The target is a DUF5666 domain-containing protein from unclassified Acidobacteriota.

Target sequence: MLQLALCMTAVSSVSATVLLPADFTTVVNDAGTIVHGRVVDVRSLLAGSSRAIESHVTVAVIESLKGAAGSFVTFRVPNGQVGRYRRILVGAPEFAPGDEIVVFLRGRAPAMPALYGLSQGLYRVSRTEGGAATVTPAARTADGTGAERIVRGDPARRPLPIRDFVRQVTAVLERGR

Starting minibinder sequence: MSNKLYRWLIKAVNPDTGEERELIMKLTEKESQDAKVIFASADELLEENGAEGWNIKITLLPQ

Structure prediction before any mutation:
Amino acid sequence: MLQLALCMTAVSSVSATVLLPADFTTVVNDAGTIVHGRVVDVRSLLAGSSRAIESHVTVAVIESLKGAAGSFVTFRVPNGQVGRYRRILVGAPEFAPGDEIVVFLRGRAPAMPALYGLSQGLYRVSRTEGGAATVTPAARTADGTGAERIVRGDPARRPLPIRDFVRQVTAVLERGR
Amino acid sequence: MSNKLYRWLIKAVNPDTGEERELIMKLTEKESQDAKVIFASADELLEENGAEGWNIKITLLPQ
């Protein structure tokens, strides 16, 4: 038997492509508005002449880190459901009233701003029993055809106290001046 | 560093009939990091394929 059926162990390195890391400096500079606040309303609607679905997220502003903001900011995300019509982007963040967030927004008044990127423009704020606020990048587990992965944001970016996060944003803005 | 296109699966469903289509959309890395661009490009592809206004679920495929 000269011919052993050679089991070619061609190791196919099937790595999920990392799509989402974005340099923090780039995101701060590309955003037109950066707001820390609490979600007070989420609604999905048919928008524009093409009947595209989008969701409008209204935030009660606690602090504006970049750009002018009133007491409330409404931004759009391009996914949602209205009746039987739906548009879903796997990996897109979800919002609910009561969520405390920091959002990086693109666009300027009078146009309604949009969330920056997929999840790169979203940070979640959590509070301990003692009231300390920690800012965490949005985390996603991919859910698709079974093999795909979406890795959250900049892997060098770790949970930070809100004050330290704000200082990092401010430092980037001062360098851009 | 890759200069390849990223493959996105679009599962489209006619909300009136339940007819389904699957389309592959190819986007650059920059395009693939912006939800507005992803949906706009998907809408163009749907229009070209007779599925304008259908329900869609968009998923990044493994590379």

Every structure and change in binding described here was predicted, not measured.

## Mutant 1: P15T/D43E

P15T/D43E was a far poorer predicted binder than the starting design, which remained the baseline. Like the proline, Thr15 lay against target Arg84 and Tyr85, and it added hydrogen bonds to Arg84. Glu43 preserved the salt bridge to target Arg87. The binder shifted on the target, but these contacts did not explain the loss.

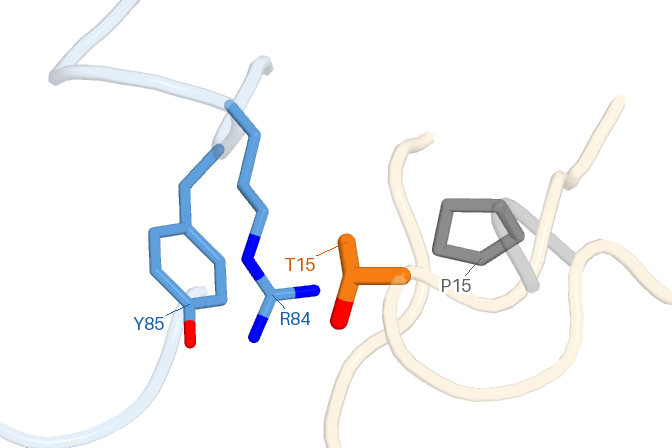
P15T beside target Arg84 and Tyr85, with the old side chain gray, the new one orange and target residues blue. Each close-up shows one of several predicted models, with close polar atoms joined by dashes; the text follows the consensus of the predictions, so the two can differ.

## Mutant 2: D16N/S32L

With D16N/S32L, predicted affinity fell sharply, and the binder could not be placed reliably. Loop residue Asp16 had formed a salt bridge with target Arg84, while Ser32 in helix 1 had grazed target Leu19 and Leu118. Either the lost charge or the added bulk may have been responsible.

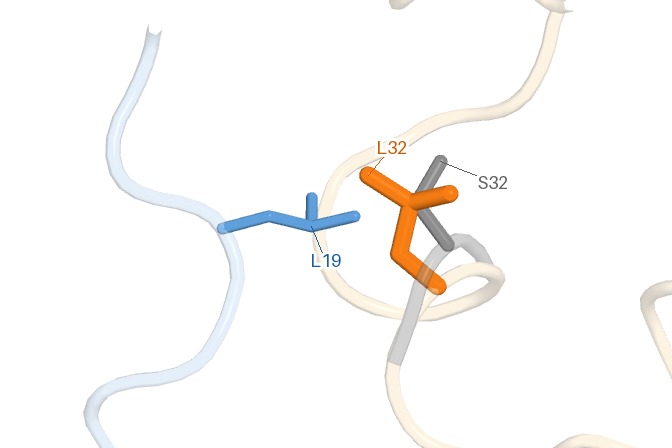
S32L near target Leu19, with the mutant overlaid on the baseline pose.

## Mutant 3: Y6W/L60K

Y6W/L60K underperformed badly in silico. Leu60 in strand 3 had rested on target Leu19, which Tyr6 in strand 1 only brushed. Neither replacement held a lasting contact, and the binder moved. Lysine probably suited this hydrophobic spot poorly, though the tryptophan may have contributed.

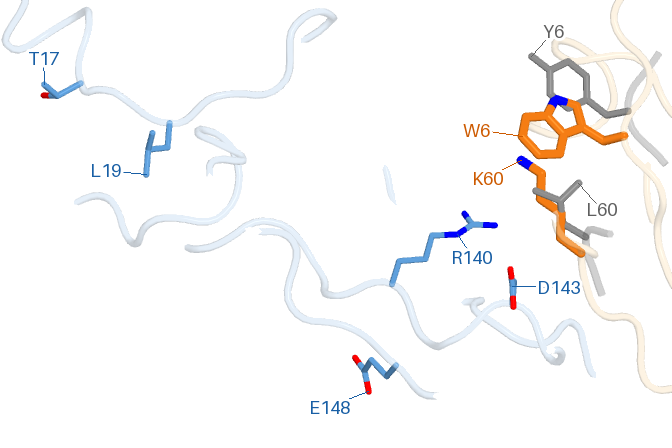
L60K and Y6W with target Thr17, Leu19, Arg140, Asp143 and Glu148.

## Mutant 4: K4Y/F39R

K4Y/F39R was computed to be highly unfavorable, leaving no dependable binding mode. Lys4 had made no stable contact, whereas Phe39 in helix 2 had nestled among target Pro78, Asn79, Arg87, Ile88 and Leu89. Placing a positive charge in that partly hydrophobic patch, beside Arg87, was the likelier cause.

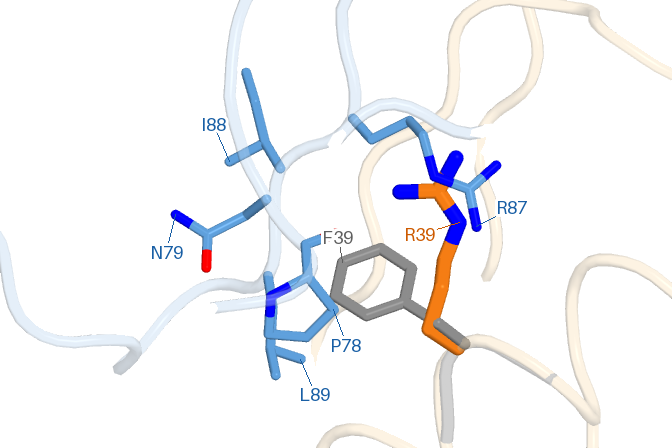
F39R overlaid on the baseline pose, among target Pro78, Asn79, Arg87, Ile88 and Leu89.

## Mutant 5: Y6F/F39M

Y6F/F39M was expected to be a stronger binder and became the baseline. Met39 retained contact with target Pro78, Arg87 and Leu89, while Phe6 had no consistent partner. Binder Ala35 left target Pro78 for Leu118 and a backbone hydrogen bond with Gly117. Flexible, nonpolar methionine may have let helix 2 settle differently, but neither mutation was tested alone.

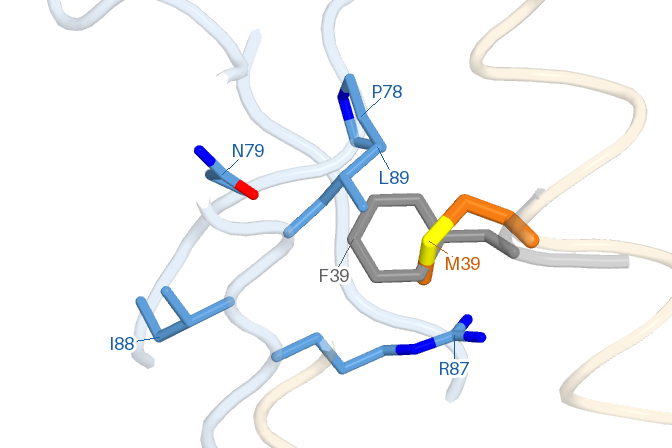
F39M among target Pro78, Asn79, Arg87, Ile88 and Leu89.

## Mutant 6: Q33N/K36W

Q33N/K36W raised predicted affinity, and both mutations were carried forward. Lys36 had sat near the similarly charged target Arg76. In a shifted pose, Trp36 spread across target Glu54, Arg76, Val77, Pro78 and Ala114, plausibly replacing repulsion with broad packing. Position 33 may also have helped: it traded a backbone hydrogen bond with target Leu118 for contact with Leu20 and a hydrogen bond to Gln120.

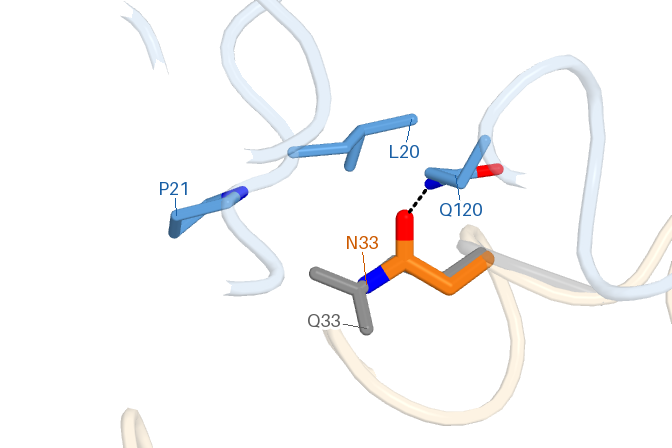
Q33N near target Leu20, Pro21 and Gln120, with the previous binder overlaid on the new pose.

## Mutant 7: M39Y/P62E

M39Y/P62E was a poorer predicted binder than the new baseline. Met39 touched target Pro78 and Leu89; tyrosine added Asn79, Arg87 and a hydrogen bond to the Leu89 backbone. Glu62 lost the proline's contact with target Ala16. That loss, or a less comfortable fit of the tyrosine, may have outweighed the additions.

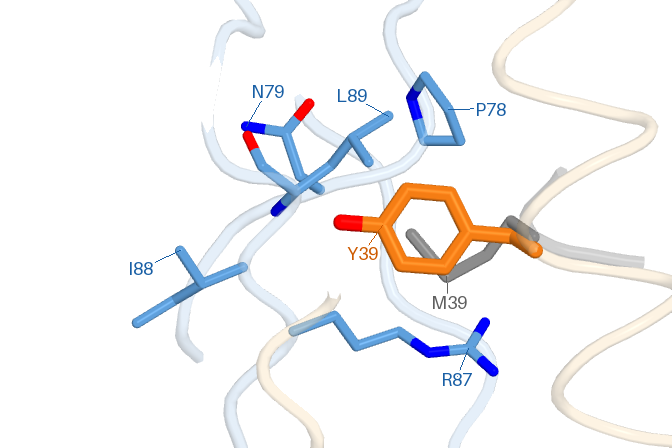
M39Y with target Pro78, Asn79, Arg87, Ile88 and Leu89.

## Mutant 8: W36D/L46P

W36D/L46P was expected to bind much more weakly. Asp36 formed salt bridges with target Arg76 and Arg106 but gave up the tryptophan's packing, and the pose changed. Pro46 lost the leucine's faint contact with target Arg87. Lacking a backbone NH, proline may also have disrupted helix 2, so the aspartate could not be blamed alone.

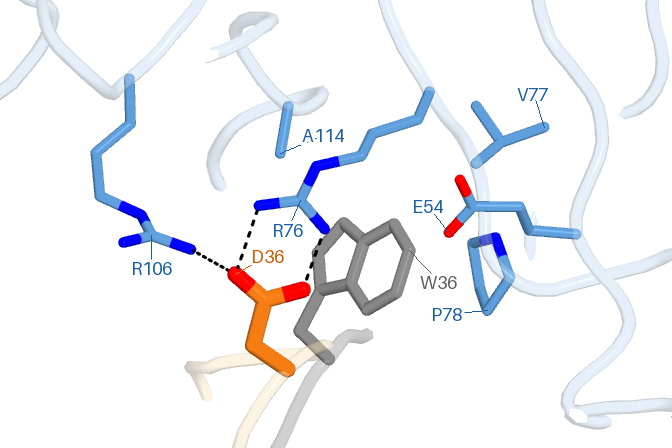
W36D among target Glu54, Arg76, Val77, Pro78, Arg106 and Ala114.

## Mutant 9: I24V/I56Y

I24V/I56Y underperformed the baseline in silico. Tyr56 in strand 3 kept the isoleucine's backbone hydrogen bonds to target Arg86 and Ile88 and its packing against Arg87. Position 24 engaged the target in neither form. The contacts offered little explanation, although replacing isoleucines can disturb a binder's own core.

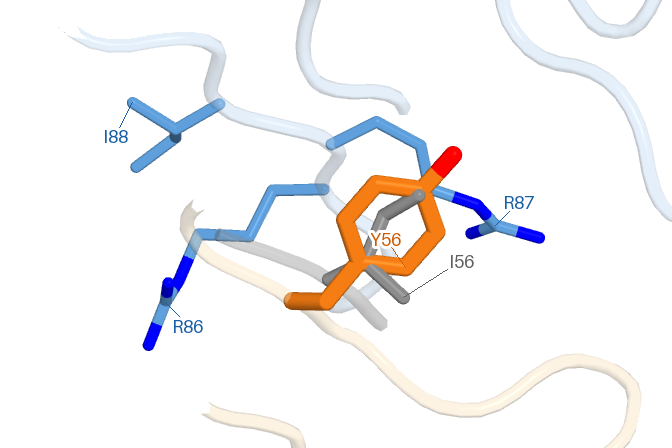
I56Y beside target Arg86, Arg87 and Ile88.

## Mutant 10: P15I/E29A

For P15I/E29A, predicted affinity dropped steeply. Ile15 still lay against target Arg84 and Tyr85, adding a backbone hydrogen bond to Arg84. Ala29 lost the glutamate's packing against target Pro21 and only skimmed Leu20. Both mutants lacking Pro15 shifted and fared badly, suggesting that its rigidity mattered, though each carried a second mutation.

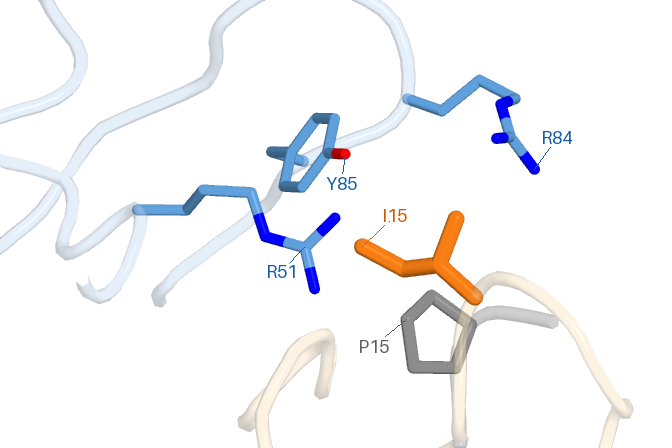
P15I with target Arg51, Arg84 and Tyr85.

## Mutant 11: D34Q/L61V

D34Q/L61V left predicted affinity essentially unchanged and was not kept. Gln34 gave up the aspartate's salt bridge with target Arg106 and merely brushed Gly117, while position 61 remained without a partner. The bridge was perhaps dispensable, or offset by new hydrogen bonds from binder Ala35 and Trp36.

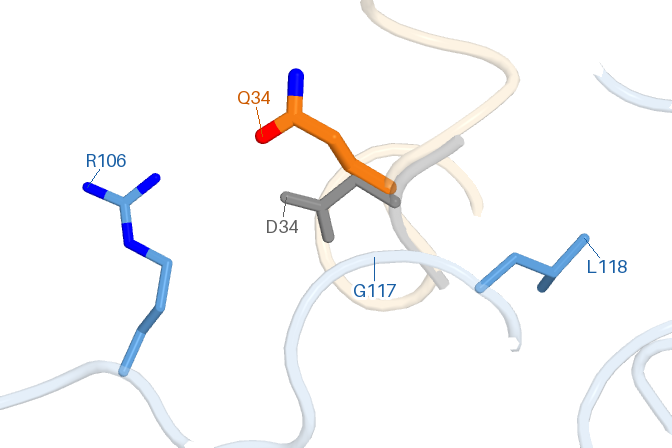
D34Q near target Arg106, Gly117 and Leu118.

## Mutant 12: F6L/T59L

F6L/T59L was computed to be about neutral, so the baseline stood. Leu6 had a looser contact with target Leu20 than phenylalanine had, while Leu59 met target Val90 more fully than threonine had. These small hydrophobic changes may have cancelled, or each mattered little.

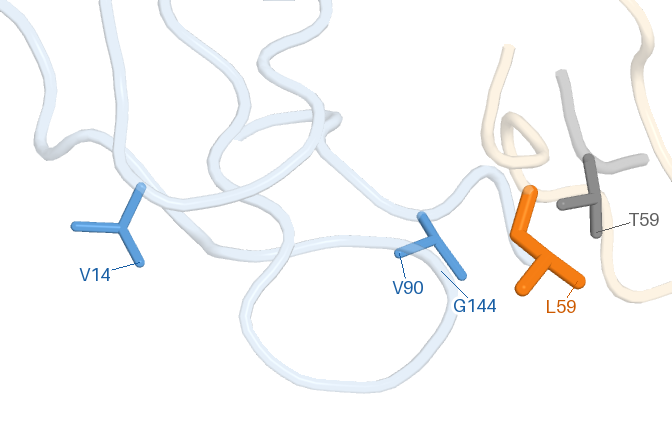
T59L with target Val14, Val90 and Gly144.

## Mutant 13: L23F/E52S

L23F/E52S roughly matched the baseline in silico and was set aside. Position 23 in strand 2 had no persistent contact before or after, and Ser52 lost only a glancing one with target Ser50. Although the pose moved, both positions seemed peripheral.

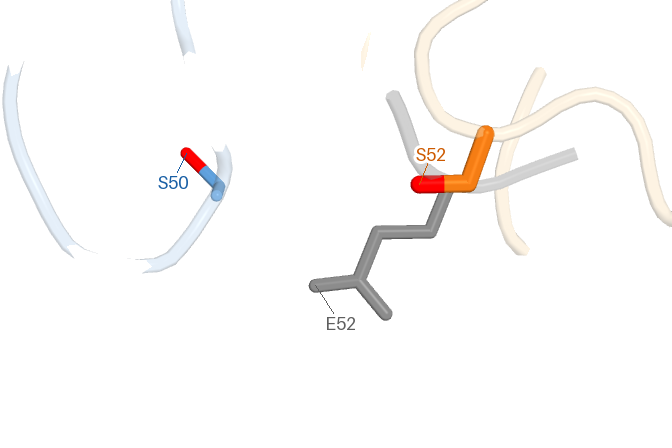
E52S near target Ser50.

## Mutant 14: D43N/N49S

D43N/N49S was a comparable predicted binder and was not adopted. Asn43 replaced the salt bridge to target Arg87 with a hydrogen bond, and the backbone of binder Trp54 gained another to that arginine. Position 49 stayed out of steady contact. A neutral polar partner appeared sufficient for Arg87.

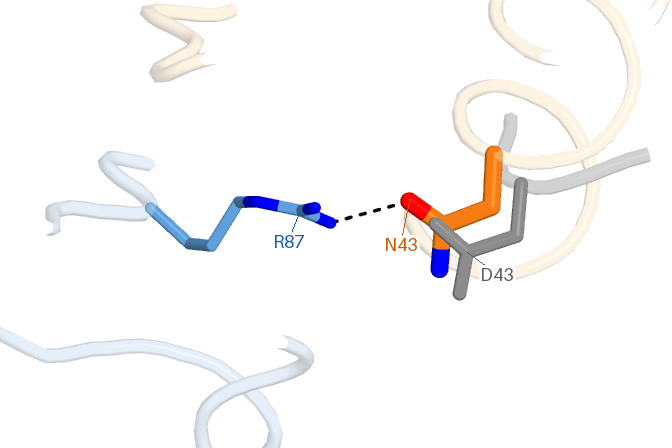
D43N beside target Arg87.

## Mutant 15: A35Y/L60W

With A35Y/L60W, predicted affinity held about level, and the baseline stayed. Ala35 had touched target Pro78; tyrosine also reached Val77, Leu89, Ala92 and Leu118 and hydrogen-bonded to Asn79 and Gly117. Trp60 kept target Val18 and added Glu148, Arg149 and Ile150. Binder Asn33 lost its hydrogen bond to target Gln120, but why the larger interface brought no gain was unclear.

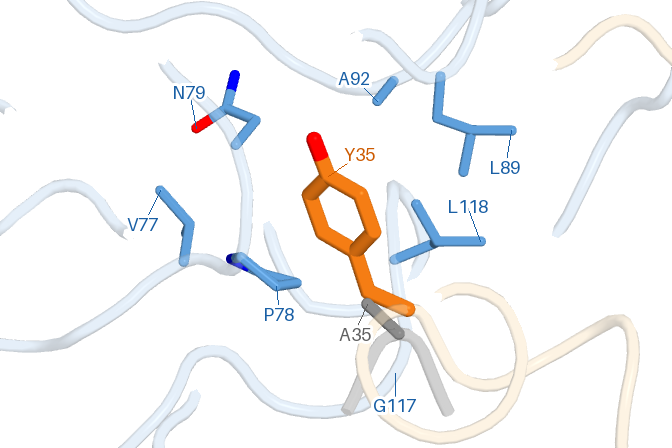
A35Y among target Val77, Pro78, Asn79, Leu89, Ala92, Gly117 and Leu118.

## Mutant 16: M39Y/I56V

M39Y/I56V was computed to be unfavorable. Val56 preserved the isoleucine's contacts. Tyr39 again added target Asn79 and Arg87, this time hydrogen-bonding to the backbones of Ile88 and Leu89. Tyrosine may have cost more to bury than it returned, but both mutants lacking Ile56 also declined, so the cause remained ambiguous.

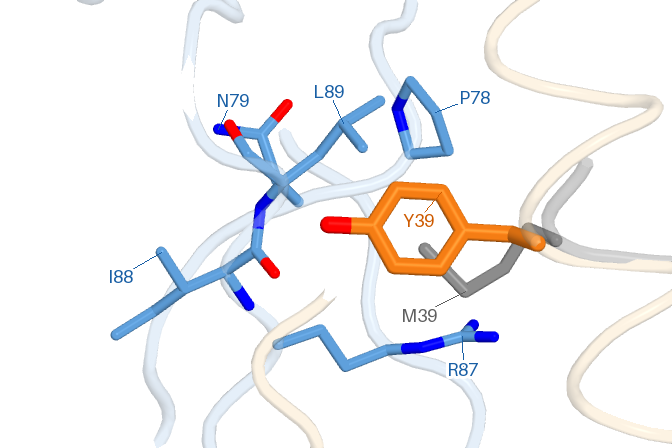
M39Y beside target Pro78, Asn79, Arg87, Ile88 and Leu89.

## The best design

Mutant 6, carrying Y6F/Q33N/K36W/F39M, was the best overall. It had a confidently modelled interface and was a far better predicted binder than the start.

Final sequence: MSNKLFRWLIKAVNPDTGEERELIMKLTEKESNDAWVIMASADELLEENGAEGWNIKITLLPQ

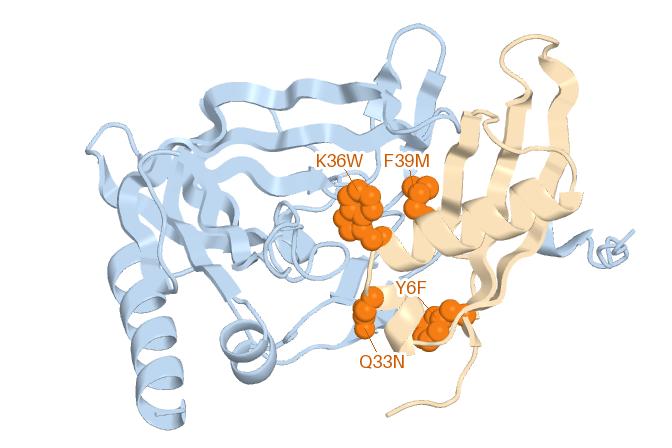
The final complex, with the target pale blue, the binder pale orange and side chains that differ from the start as orange spheres.

The predictions favored a binder whose strand 3 paired with target Arg86, Ile88 and Val90 through the backbones of Ile56 and Ile58. Alongside it, they favored a large aromatic at position 36 over target Arg76 to Pro78, a flexible nonpolar residue at 39 against target Pro78 and Leu89, and a short amide at 33 near target Gln120. They also favored keeping Pro15 and Asp16 beside target Arg84, a hydrophobic residue at 60, and aspartate or asparagine at 43.

Because mutations came in pairs, each preference is an inference. The changes to avoid appeared to be positive charge at 36, 39 or 60, tyrosine at 39, replacement of Ile56, and proline within helix 2. Extra contacts alone did not reliably raise predicted affinity.